Target, the glycerol-3-phosphate responsive antiterminator from Eubacteriales: MIRFKHPTVIAAVRTDADFASALTSESRLIFDLMPSIRKVKERTDRAHQAGKRLFLHMDLVEGIGKDAAGLEYVREQGADGIISTRAGMIRPAKETGLLTVQRFFMVDSQSVRTAEETLKTTRADMIEVMPGLLPKVIEKLAVSGRTPVIAGGLIETVEEIRAAFAAGASAVSTAKVELWKNFARLTENVTADD

Starting nanobody (VHH), numbered sequentially along the chain: QLQLVETGGGLVKPGGSLRLSCVVSGFIFGVYYLAWVRQAPGKELEWVSSISLNDGSTYYEDSVKGRFTISTDNAKNTLYLQMSSLKPEDTAVYYCARDLLRGDLFSYWGQGTQVTVSS

A model of the two together, with the target as the first chain:
């Protein structure tokens, strides 16, 4: 079982510049959407030094096998978890001791049933729904489970973040640097002294 | 795989004391915090306390501060929660957990240990 105590904004990064921005942001979770064998160790070390956790999107990883050996490699480099659309990645990653985010694209009404059925077998630690602006889908998935729901993709405004959390998402993943802040600061008067 | 097994729960009167234990087995890599979390009947899971495995720093939820003490032994295989001045509101199933973001994100797997505080 995994649990967020507070609504959380996750920094989704692709470039070296965005990764550097995420390290100085208020977001404490980073999703590396373009991991590479050449960067995993360095990025993991820098994230941890900044008090943050790093998840690697394995579907498009460069230079690392999309198998148990590749998962063991990223674990040994210090990665905290992985993201994948593929059940075949999620199950071995859990056995390796990595945290798991299973990503689902919600393209039709069957997508939600497929996600619920697949999650029963993979037992992913978290689920990410794409695109993130699907309040009814978020509500359905959040009500049924002890699995946190992450709203991902195309979230570009504070109001969209607020809507995702109101629907029951535990976290929002966004590539918008301006939104990489503590959620309370995005919606209310917030001080840095927390 | 990381496995966490909680023991030491029981029935205790208000004002009493209890010590919970969590045996940690499997592998741990990177810098970890370990935590106690609890769930009262019909309530959401709430964070209780965390300890850093790197430097021993401790953190407490406000309602337990001064009454509960989190600790580990030198072998780092056992996590403890010493509870004192127990109140009926402390009644819950207590779980030990891996704390990923200093009390803001945690994972737990065990069945927990029941603590019941009643007259």
């Amino acid at each position: 079982m995994i649990r967020f105590k507070h609504p959380t904004v996750i920094a989704a990064v692709r470039t070296d510049a965005d990764f550097a921005s995420a390290l100085t942001s208020e977001s404490r979770l980073i999703f590396d959407l373009m991991p590479s064998i050449r960067k995993v160790k360095e990025r993991t070390d820098r994230a941890h030094q900044a008090g943050k956790r790093l998840f690697l999107h394995m579907d498009l990883v460069e230079g690392i096998g999309k198998d148990a050996a590749g998962l063991e490699y990223v674990r040994e480099q210090g990665a905290d978890g992985i993201i994948s659309t593929r059940a075949g990645m999620i199950r071995p990653a859990k056995e390796t001791g990595l945290l798991t985010v299973q990503r689902f694209f919600m393209v039709d009404s069957q997508s939600v049933r497929t996600a619920e059925e697949t999650l029963k077998t993979t037992r992913a630690d978290m689920i990410e729904v794409m695109p993130g602006l699907l309040p009814k889908v978020i509500e359905k998935l959040a009500v049924s489970g002890r699995t946190p729901v992450i709203a991902g993709g195309l979230i570009e405004t504070v109001e969209e973040i607020r809507a995702a959390f109101a629907a029951g998402a535990s976290a929002v993943s966004t590539a918008k640097v301006e939104l990489w802040k503590n959620f309370a600061r995005l919606t209310e008067n917030v001080t840095a002294d927390d | 795989q990381l496995q966490l097994v909680e023991t030491g729960g029981g029935l205790v009167k208000p004002g009493g004391s209890l010590r919970l234990s969590c045996v940690v087995s499997g592998f741990i890599f990177g810098v970890y915090y370990l935590a106690w979390v609890r769930q009262a009947p019909g309530k959401e899971l709430e964070w209780v306390s965390s300890i850093s495995l790197n430097d021993g720093s401790t953190y407490y939820e406000d309602s337990v501060k001064g009454r509960f003490t989190i600790s580990t032994d030198n072998a780092k295989n056992t996590l403890y929660l010493q509870m004192s001045s127990l109140k009926p509101e402390d009644t819950a199933v207590y779980y030990c957990a891996r704390d990923l973001l200093r009390g803001d994100l945690f994972s737990y797997w065990g069945q927990g240990t029941q603590v019941t505080v009643s007259s």

All structures and outcomes here are computed, and none has been confirmed by experiment.

## Variant 1

The binder substitutions Leu100Tyr, Asp104Tyr and Leu105Trp are expected to weaken the complex. In the starting template, these CDR3 leucines rest against target Ile2, Phe4 and Leu99, while Asp104 forms a salt bridge with target Arg28. The variant has no reliable placement, so the loss cannot be traced to one change.

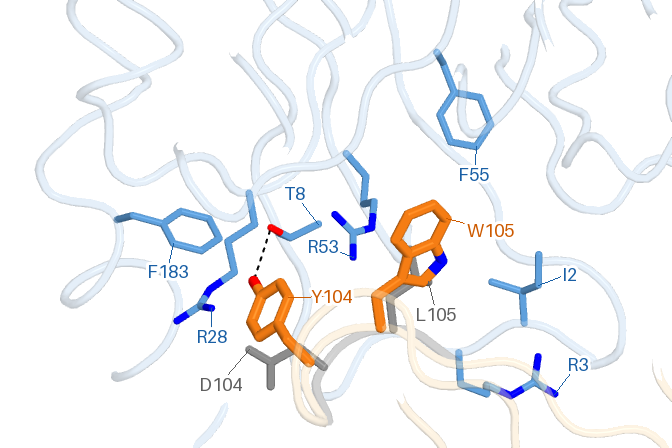
Leu105Trp and Asp104Tyr, with old side chains in gray, new ones in orange, and target residues including Ile2, Arg28 and Arg53 in blue. These views use one predicted model apiece and draw its polar contacts as dashes; only those that persist from model to model count as bonds in the text.

## Variant 2

With Phe29Ser, Gly30Ser and Gly103Leu, the binder is predicted to bind more weakly than the template. Ser29 lacks the ring that lies against target Arg75, and replacing two glycines may restrict the loops. The modelled arrangement is too uncertain to separate these effects.

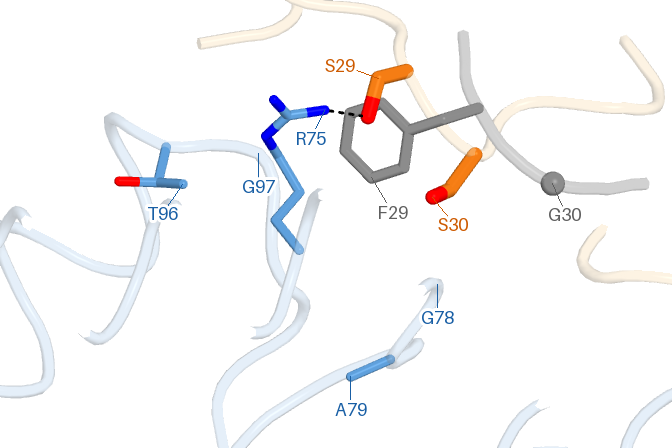
Phe29Ser and Gly30Ser with target Arg75, Gly78 and Ala79.

## Variant 3

In a word, the prediction for Leu105Trp alone is worse. Leu105 sits against target Ile2 and Phe4, and with tryptophan the binder finds no convincing position. The larger ring may fit poorly among this template's neighbouring side chains.

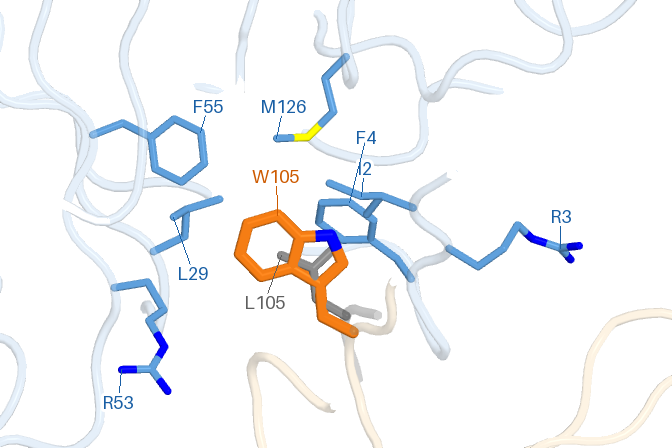
Leu105Trp with target Ile2, Phe4, Leu29 and Phe55.

## Variant 4

Leu100Gly and Tyr108Leu are expected to loosen the complex. Glycine removes the side chain touching target Ile2 and Leu99, and leucine replaces the ring beside target Met1. Lost packing is a plausible cause, though there is no dependable structure to check.

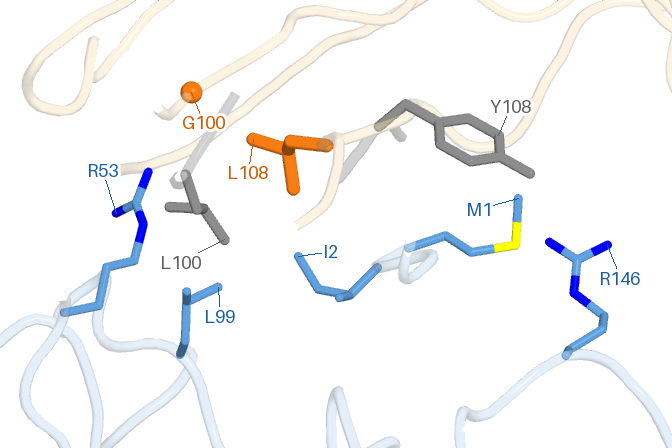
Tyr108Leu and Leu100Gly with target Met1, Ile2 and Leu99.

## Variant 5

A binder carrying Leu105Asp and Tyr108Ile has weaker predicted binding than the template, and its placement is uncertain. Aspartate brings a charge to the position facing nonpolar target Ile2 and Phe4, which is probably costly. Losing the aromatic ring at target Met1 may also contribute.

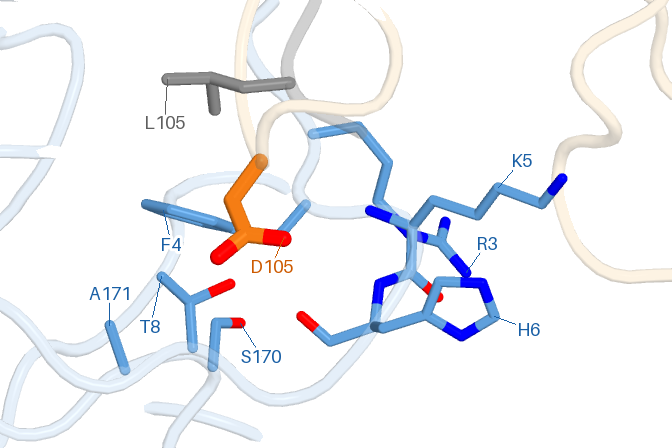
Leu105Asp, with the variant laid onto the template's pose, and target Arg3, Phe4 and Lys5.

## Variant 6

For Leu100Val, Asp104Trp and Leu105Val, the computed verdict is worse. The valines shorten two side chains that reach target Ile2, and tryptophan cannot keep the salt bridge to target Arg28. No trustworthy pose emerges to show which matters most.

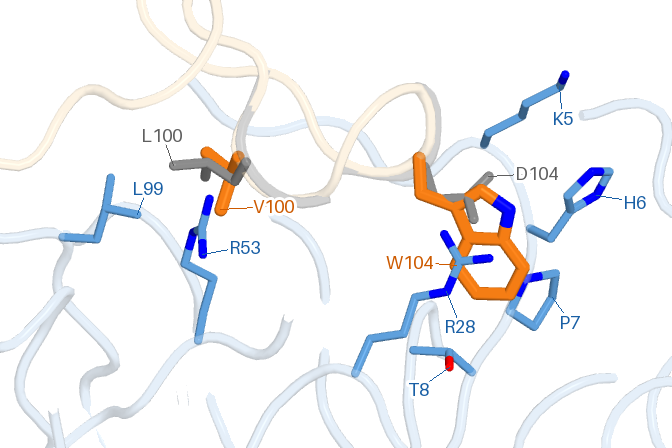
Asp104Trp and Leu100Val with target Lys5, Arg28, Arg53 and Leu99.

## Variant 7

Phe27Gln is expected to leave the complex about as stable as before. This CDR1 phenylalanine has no consistent contact with the target, and glutamine only grazes target Arg75, Glu95 and Thr96, suggesting a peripheral position. The starting design remains the template.

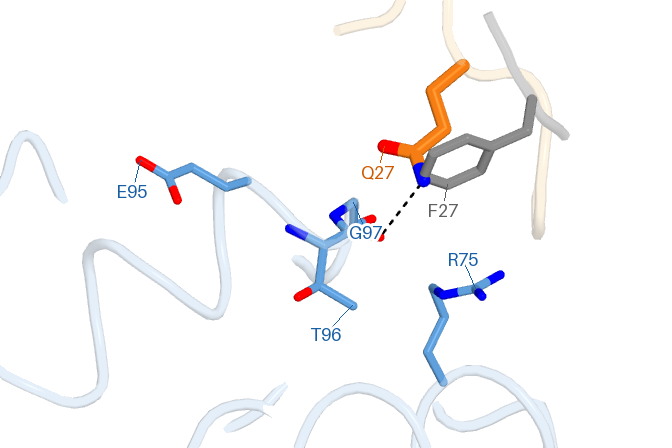
Phe27Gln with target Arg75, Glu95 and Thr96.

## Variant 8

With Leu100Tyr alone, the binder is predicted to bind more strongly than the template. Tyrosine keeps the backbone hydrogen bond to target Arg53 and the packing against target Leu99, but gives up the contact with target Ile2. A flat ring may suit this strand surface, although the contacts do not explain the gain. Tyr100 joins the template.

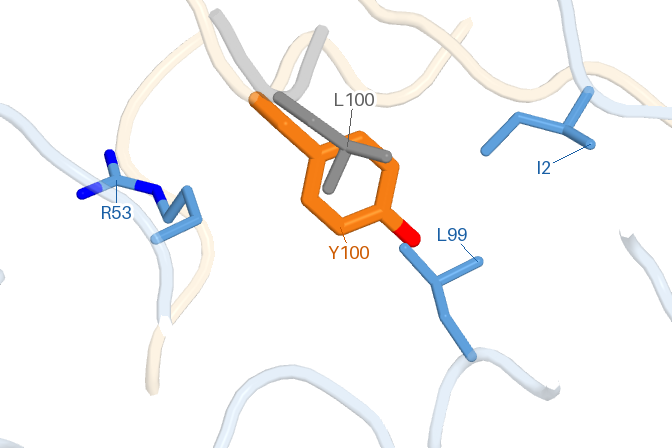
Leu100Tyr with target Ile2, Arg53 and Leu99.

## Variant 9

In short, the prediction for Leu101Asp is far worse. Leu101 lies against target Arg28, Leu29 and Arg53, with a backbone hydrogen bond to Arg28. Aspartate stays against Arg28 and gains a salt bridge there, but loses the hydrogen bond and the other two contacts. In this template, the charge pair apparently cannot make up for those losses.

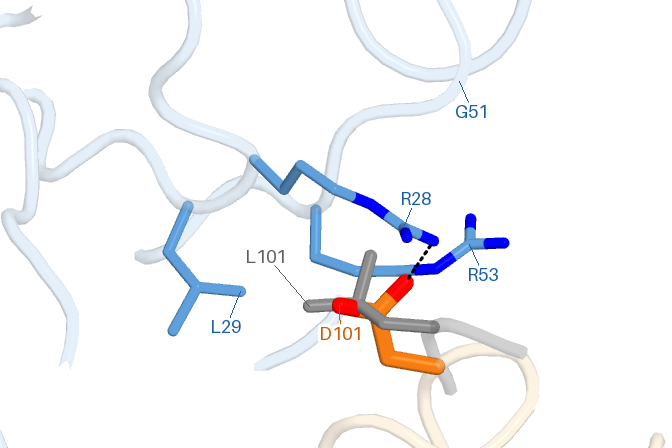
Leu101Asp with target Arg28, Leu29 and Arg53.

## Variant 10

Leu101Tyr, Gly103Gln and Tyr108Thr are expected to weaken the complex greatly. They add bulk near target Arg28 and Lys5 and remove the ring beside target Met1. The binder can no longer be placed reliably, leaving the cause unresolved.

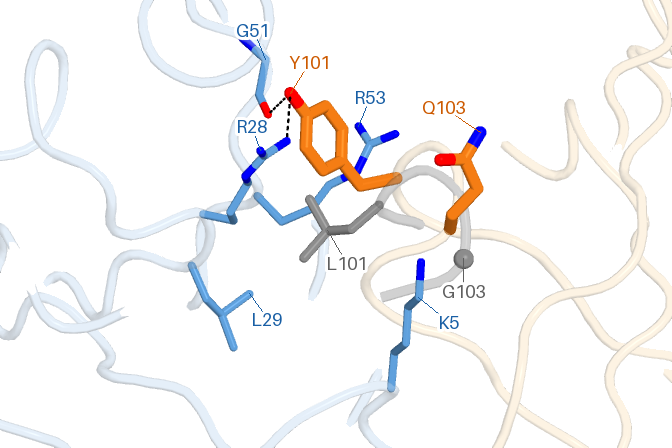
Leu101Tyr and Gly103Gln with target Lys5, Arg28, Leu29 and Arg53.

## Variant 11

Carrying Gly30Asn and Phe106Trp, the binder has stronger modelled binding than the template. Where Gly30 has no steady partner, asparagine hydrogen bonds to the backbone of target Arg75 and Ala79. Trp106 keeps phenylalanine's backbone hydrogen bond and packing with target Arg3, and its broader ring may suit arginine better. Either substitution could account for the gain, and both enter the template.

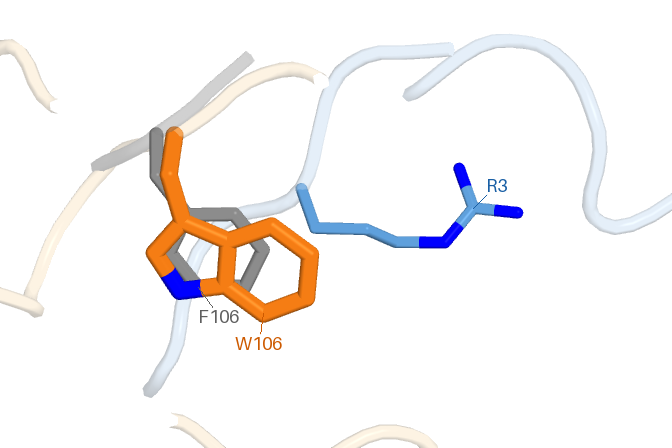
Phe106Trp with target Arg3.

## Variant 12

The computed verdict on Trp106Gln is far worse. Glutamine could in principle keep the backbone hydrogen bond with target Arg3, yet no credible pose remains. This suggests that an aromatic face against the arginine helps hold the loop in place.

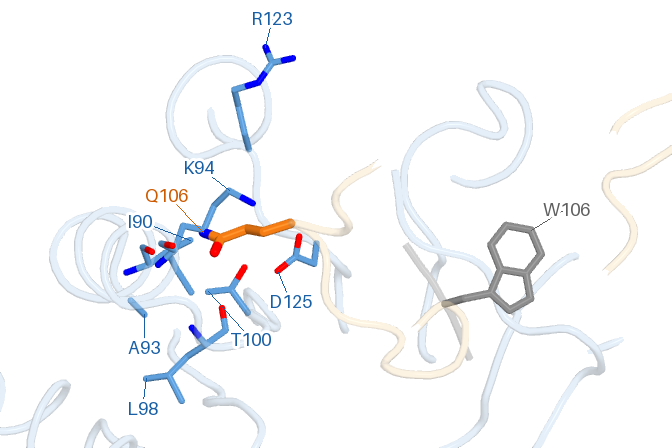
Trp106Gln, with the variant laid onto the template's pose, and target Ile90, Lys94 and Arg123.

## Variant 13

Leu105Glu and Tyr108Pro are expected to destabilize the complex severely. Glutamate puts a charge where leucine meets target Ile2, Phe4 and Leu29. Proline lacks an amide hydrogen and may disrupt backbone pairing with target Met1. Both explanations are inferences, since the variant has no well-defined placement.

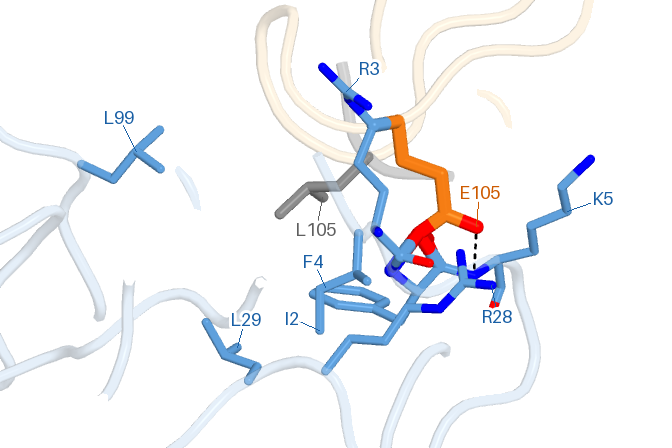
Leu105Glu with target Ile2, Phe4 and Leu29.

## Variant 14

With Leu101Asp, Asp104Tyr and Leu105Trp, the binder is predicted to bind more strongly than the template. The salt bridge to target Arg28 moves from binder position 104 to 101. Tyr104 leans on that arginine and keeps the backbone hydrogen bond with target Lys5. Trp105 retains target Ile2, Phe4 and Leu29 as partners and adds Arg53, Phe55 and Leu99. Elsewhere, binder Asn30 loses its hydrogen bonds.

Leu101Asp and Leu105Trp are each unfavourable alone in earlier templates, so context appears to matter. The smaller Asp101 may make room for tryptophan, which in turn covers the surface Leu101 leaves, though no variant isolates this pair. All three substitutions are carried forward.

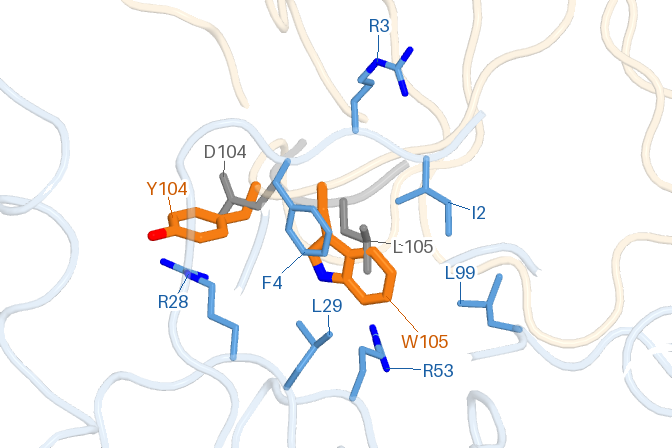
Leu105Trp and Asp104Tyr with target Ile2, Phe4, Arg28, Leu29 and Arg53.

## Variant 15

In a word, the prediction for Phe29Tyr is neutral. Tyrosine settles against target Arg75, which phenylalanine now only brushes. Binder Asn30 gains a hydrogen bond to the backbone of target Gly78, and binder Trp106 reaches target Phe4. These additions bring no clear benefit, and the template keeps Phe29.

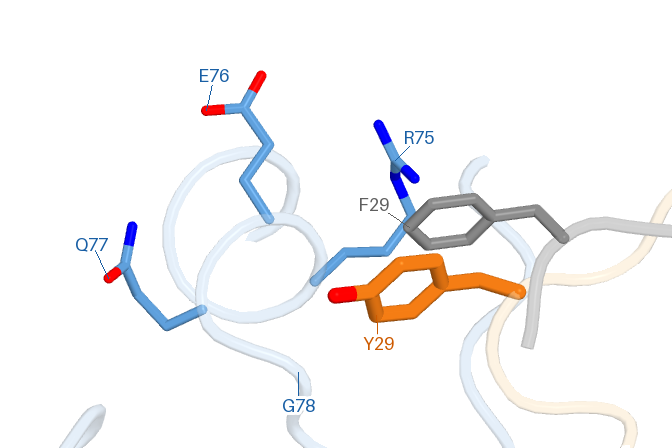
Phe29Tyr with target Arg75, Glu76, Gln77 and Gly78.

## Variant 16

Gly103Trp is expected to weaken the complex sharply. Glycine makes only a glancing contact with target Lys5, so lost packing is an unlikely cause. With tryptophan the binder has no reliable position, perhaps because the loop needs a small or flexible residue here.

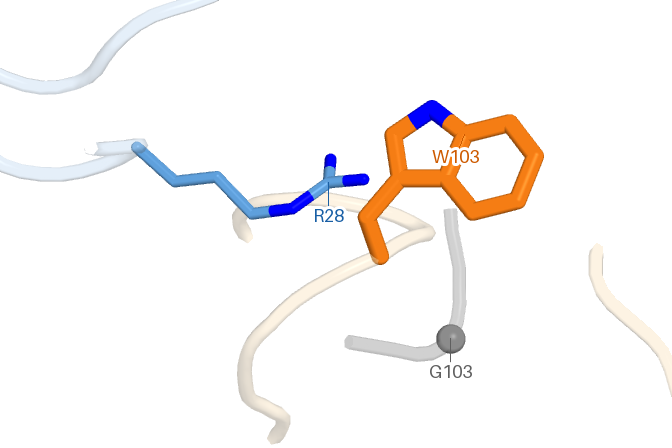
Gly103Trp, with the variant laid onto the template's pose, and target Arg28.

## Variant 17

A binder with Tyr33Phe, Ser107Thr and Tyr108Phe has weaker computed binding than the template. Position 33 loses a faint contact with target Arg53, while Thr107 touches target Met1 as well as Ile2. Phe108 loses the backbone hydrogen bond and most of the packing with target Met1. Fraying at this end of CDR3 could explain the decline, but the substitutions are not tested separately.

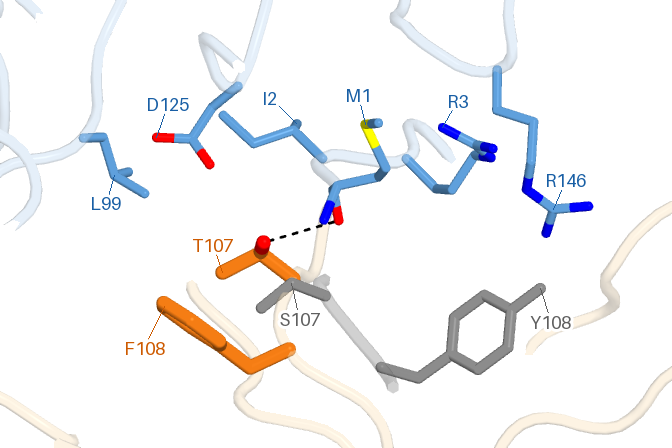
Ser107Thr and Tyr108Phe with target Met1, Ile2 and Arg3.

## Variant 18

For Asp101Thr, Tyr104Met and Trp105Met, the prediction comes out far worse. Thr101 trades the salt bridge with target Arg28 for a backbone hydrogen bond, and Met105 no longer reaches target Arg53, Phe55 or Leu99. These losses seem to outweigh several gains: Met104 adds contacts with target Phe4 and Thr8, binder Tyr100 meets target Ile2, and binder Arg102 is no longer close to the like charge of target Arg28. The template stays as it is.

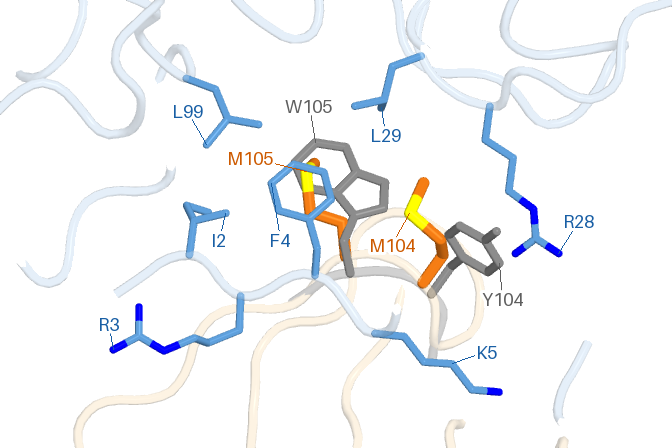
Trp105Met and Tyr104Met with target Ile2, Phe4, Arg28 and Leu29.

## Final design

The best design overall is variant 14, which carries Gly30Asn, Leu100Tyr, Leu101Asp, Asp104Tyr, Leu105Trp and Phe106Trp. Its predicted binding is far better than the starting nanobody's, with moderate confidence in the modelled interface.

Final sequence: QLQLVETGGGLVKPGGSLRLSCVVSGFIFNVYYLAWVRQAPGKELEWVSSISLNDGSTYYEDSVKGRFTISTDNAKNTLYLQMSSLKPEDTAVYYCARDYDRGYWWSYWGQGTQVTVSS

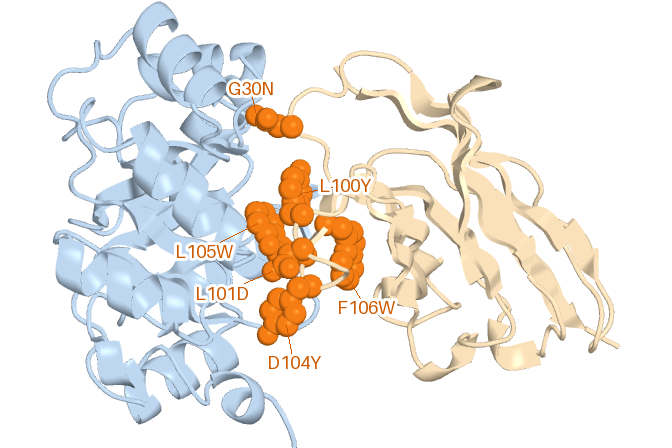
The final complex, with the target in pale blue, the binder in pale orange and side chains that differ from the start as orange spheres.

## What the target wants

The predictions favour an interface carried by CDR3, with the backbone of binder positions 104, 106 and 108 pairing with target Lys5, Arg3 and Met1. The preferred side chains are largely aromatic: Tyr100 on target Leu99, Trp106 on target Arg3 and Tyr108 on target Met1. Trp105 spans the mostly nonpolar patch around target Ile2, Phe4, Leu29 and Phe55, but is favoured only in the combination that also places Asp101 and Tyr104 against target Arg28, one as a counter-charge and the other as a packing surface.

The predictions argue against tryptophan at binder position 103, glutamine at 106, and introducing Asp101 or Trp105 alone. Acidic residues at 105 and replacements for Tyr108 also look worth avoiding, although that evidence comes only from variants with several substitutions.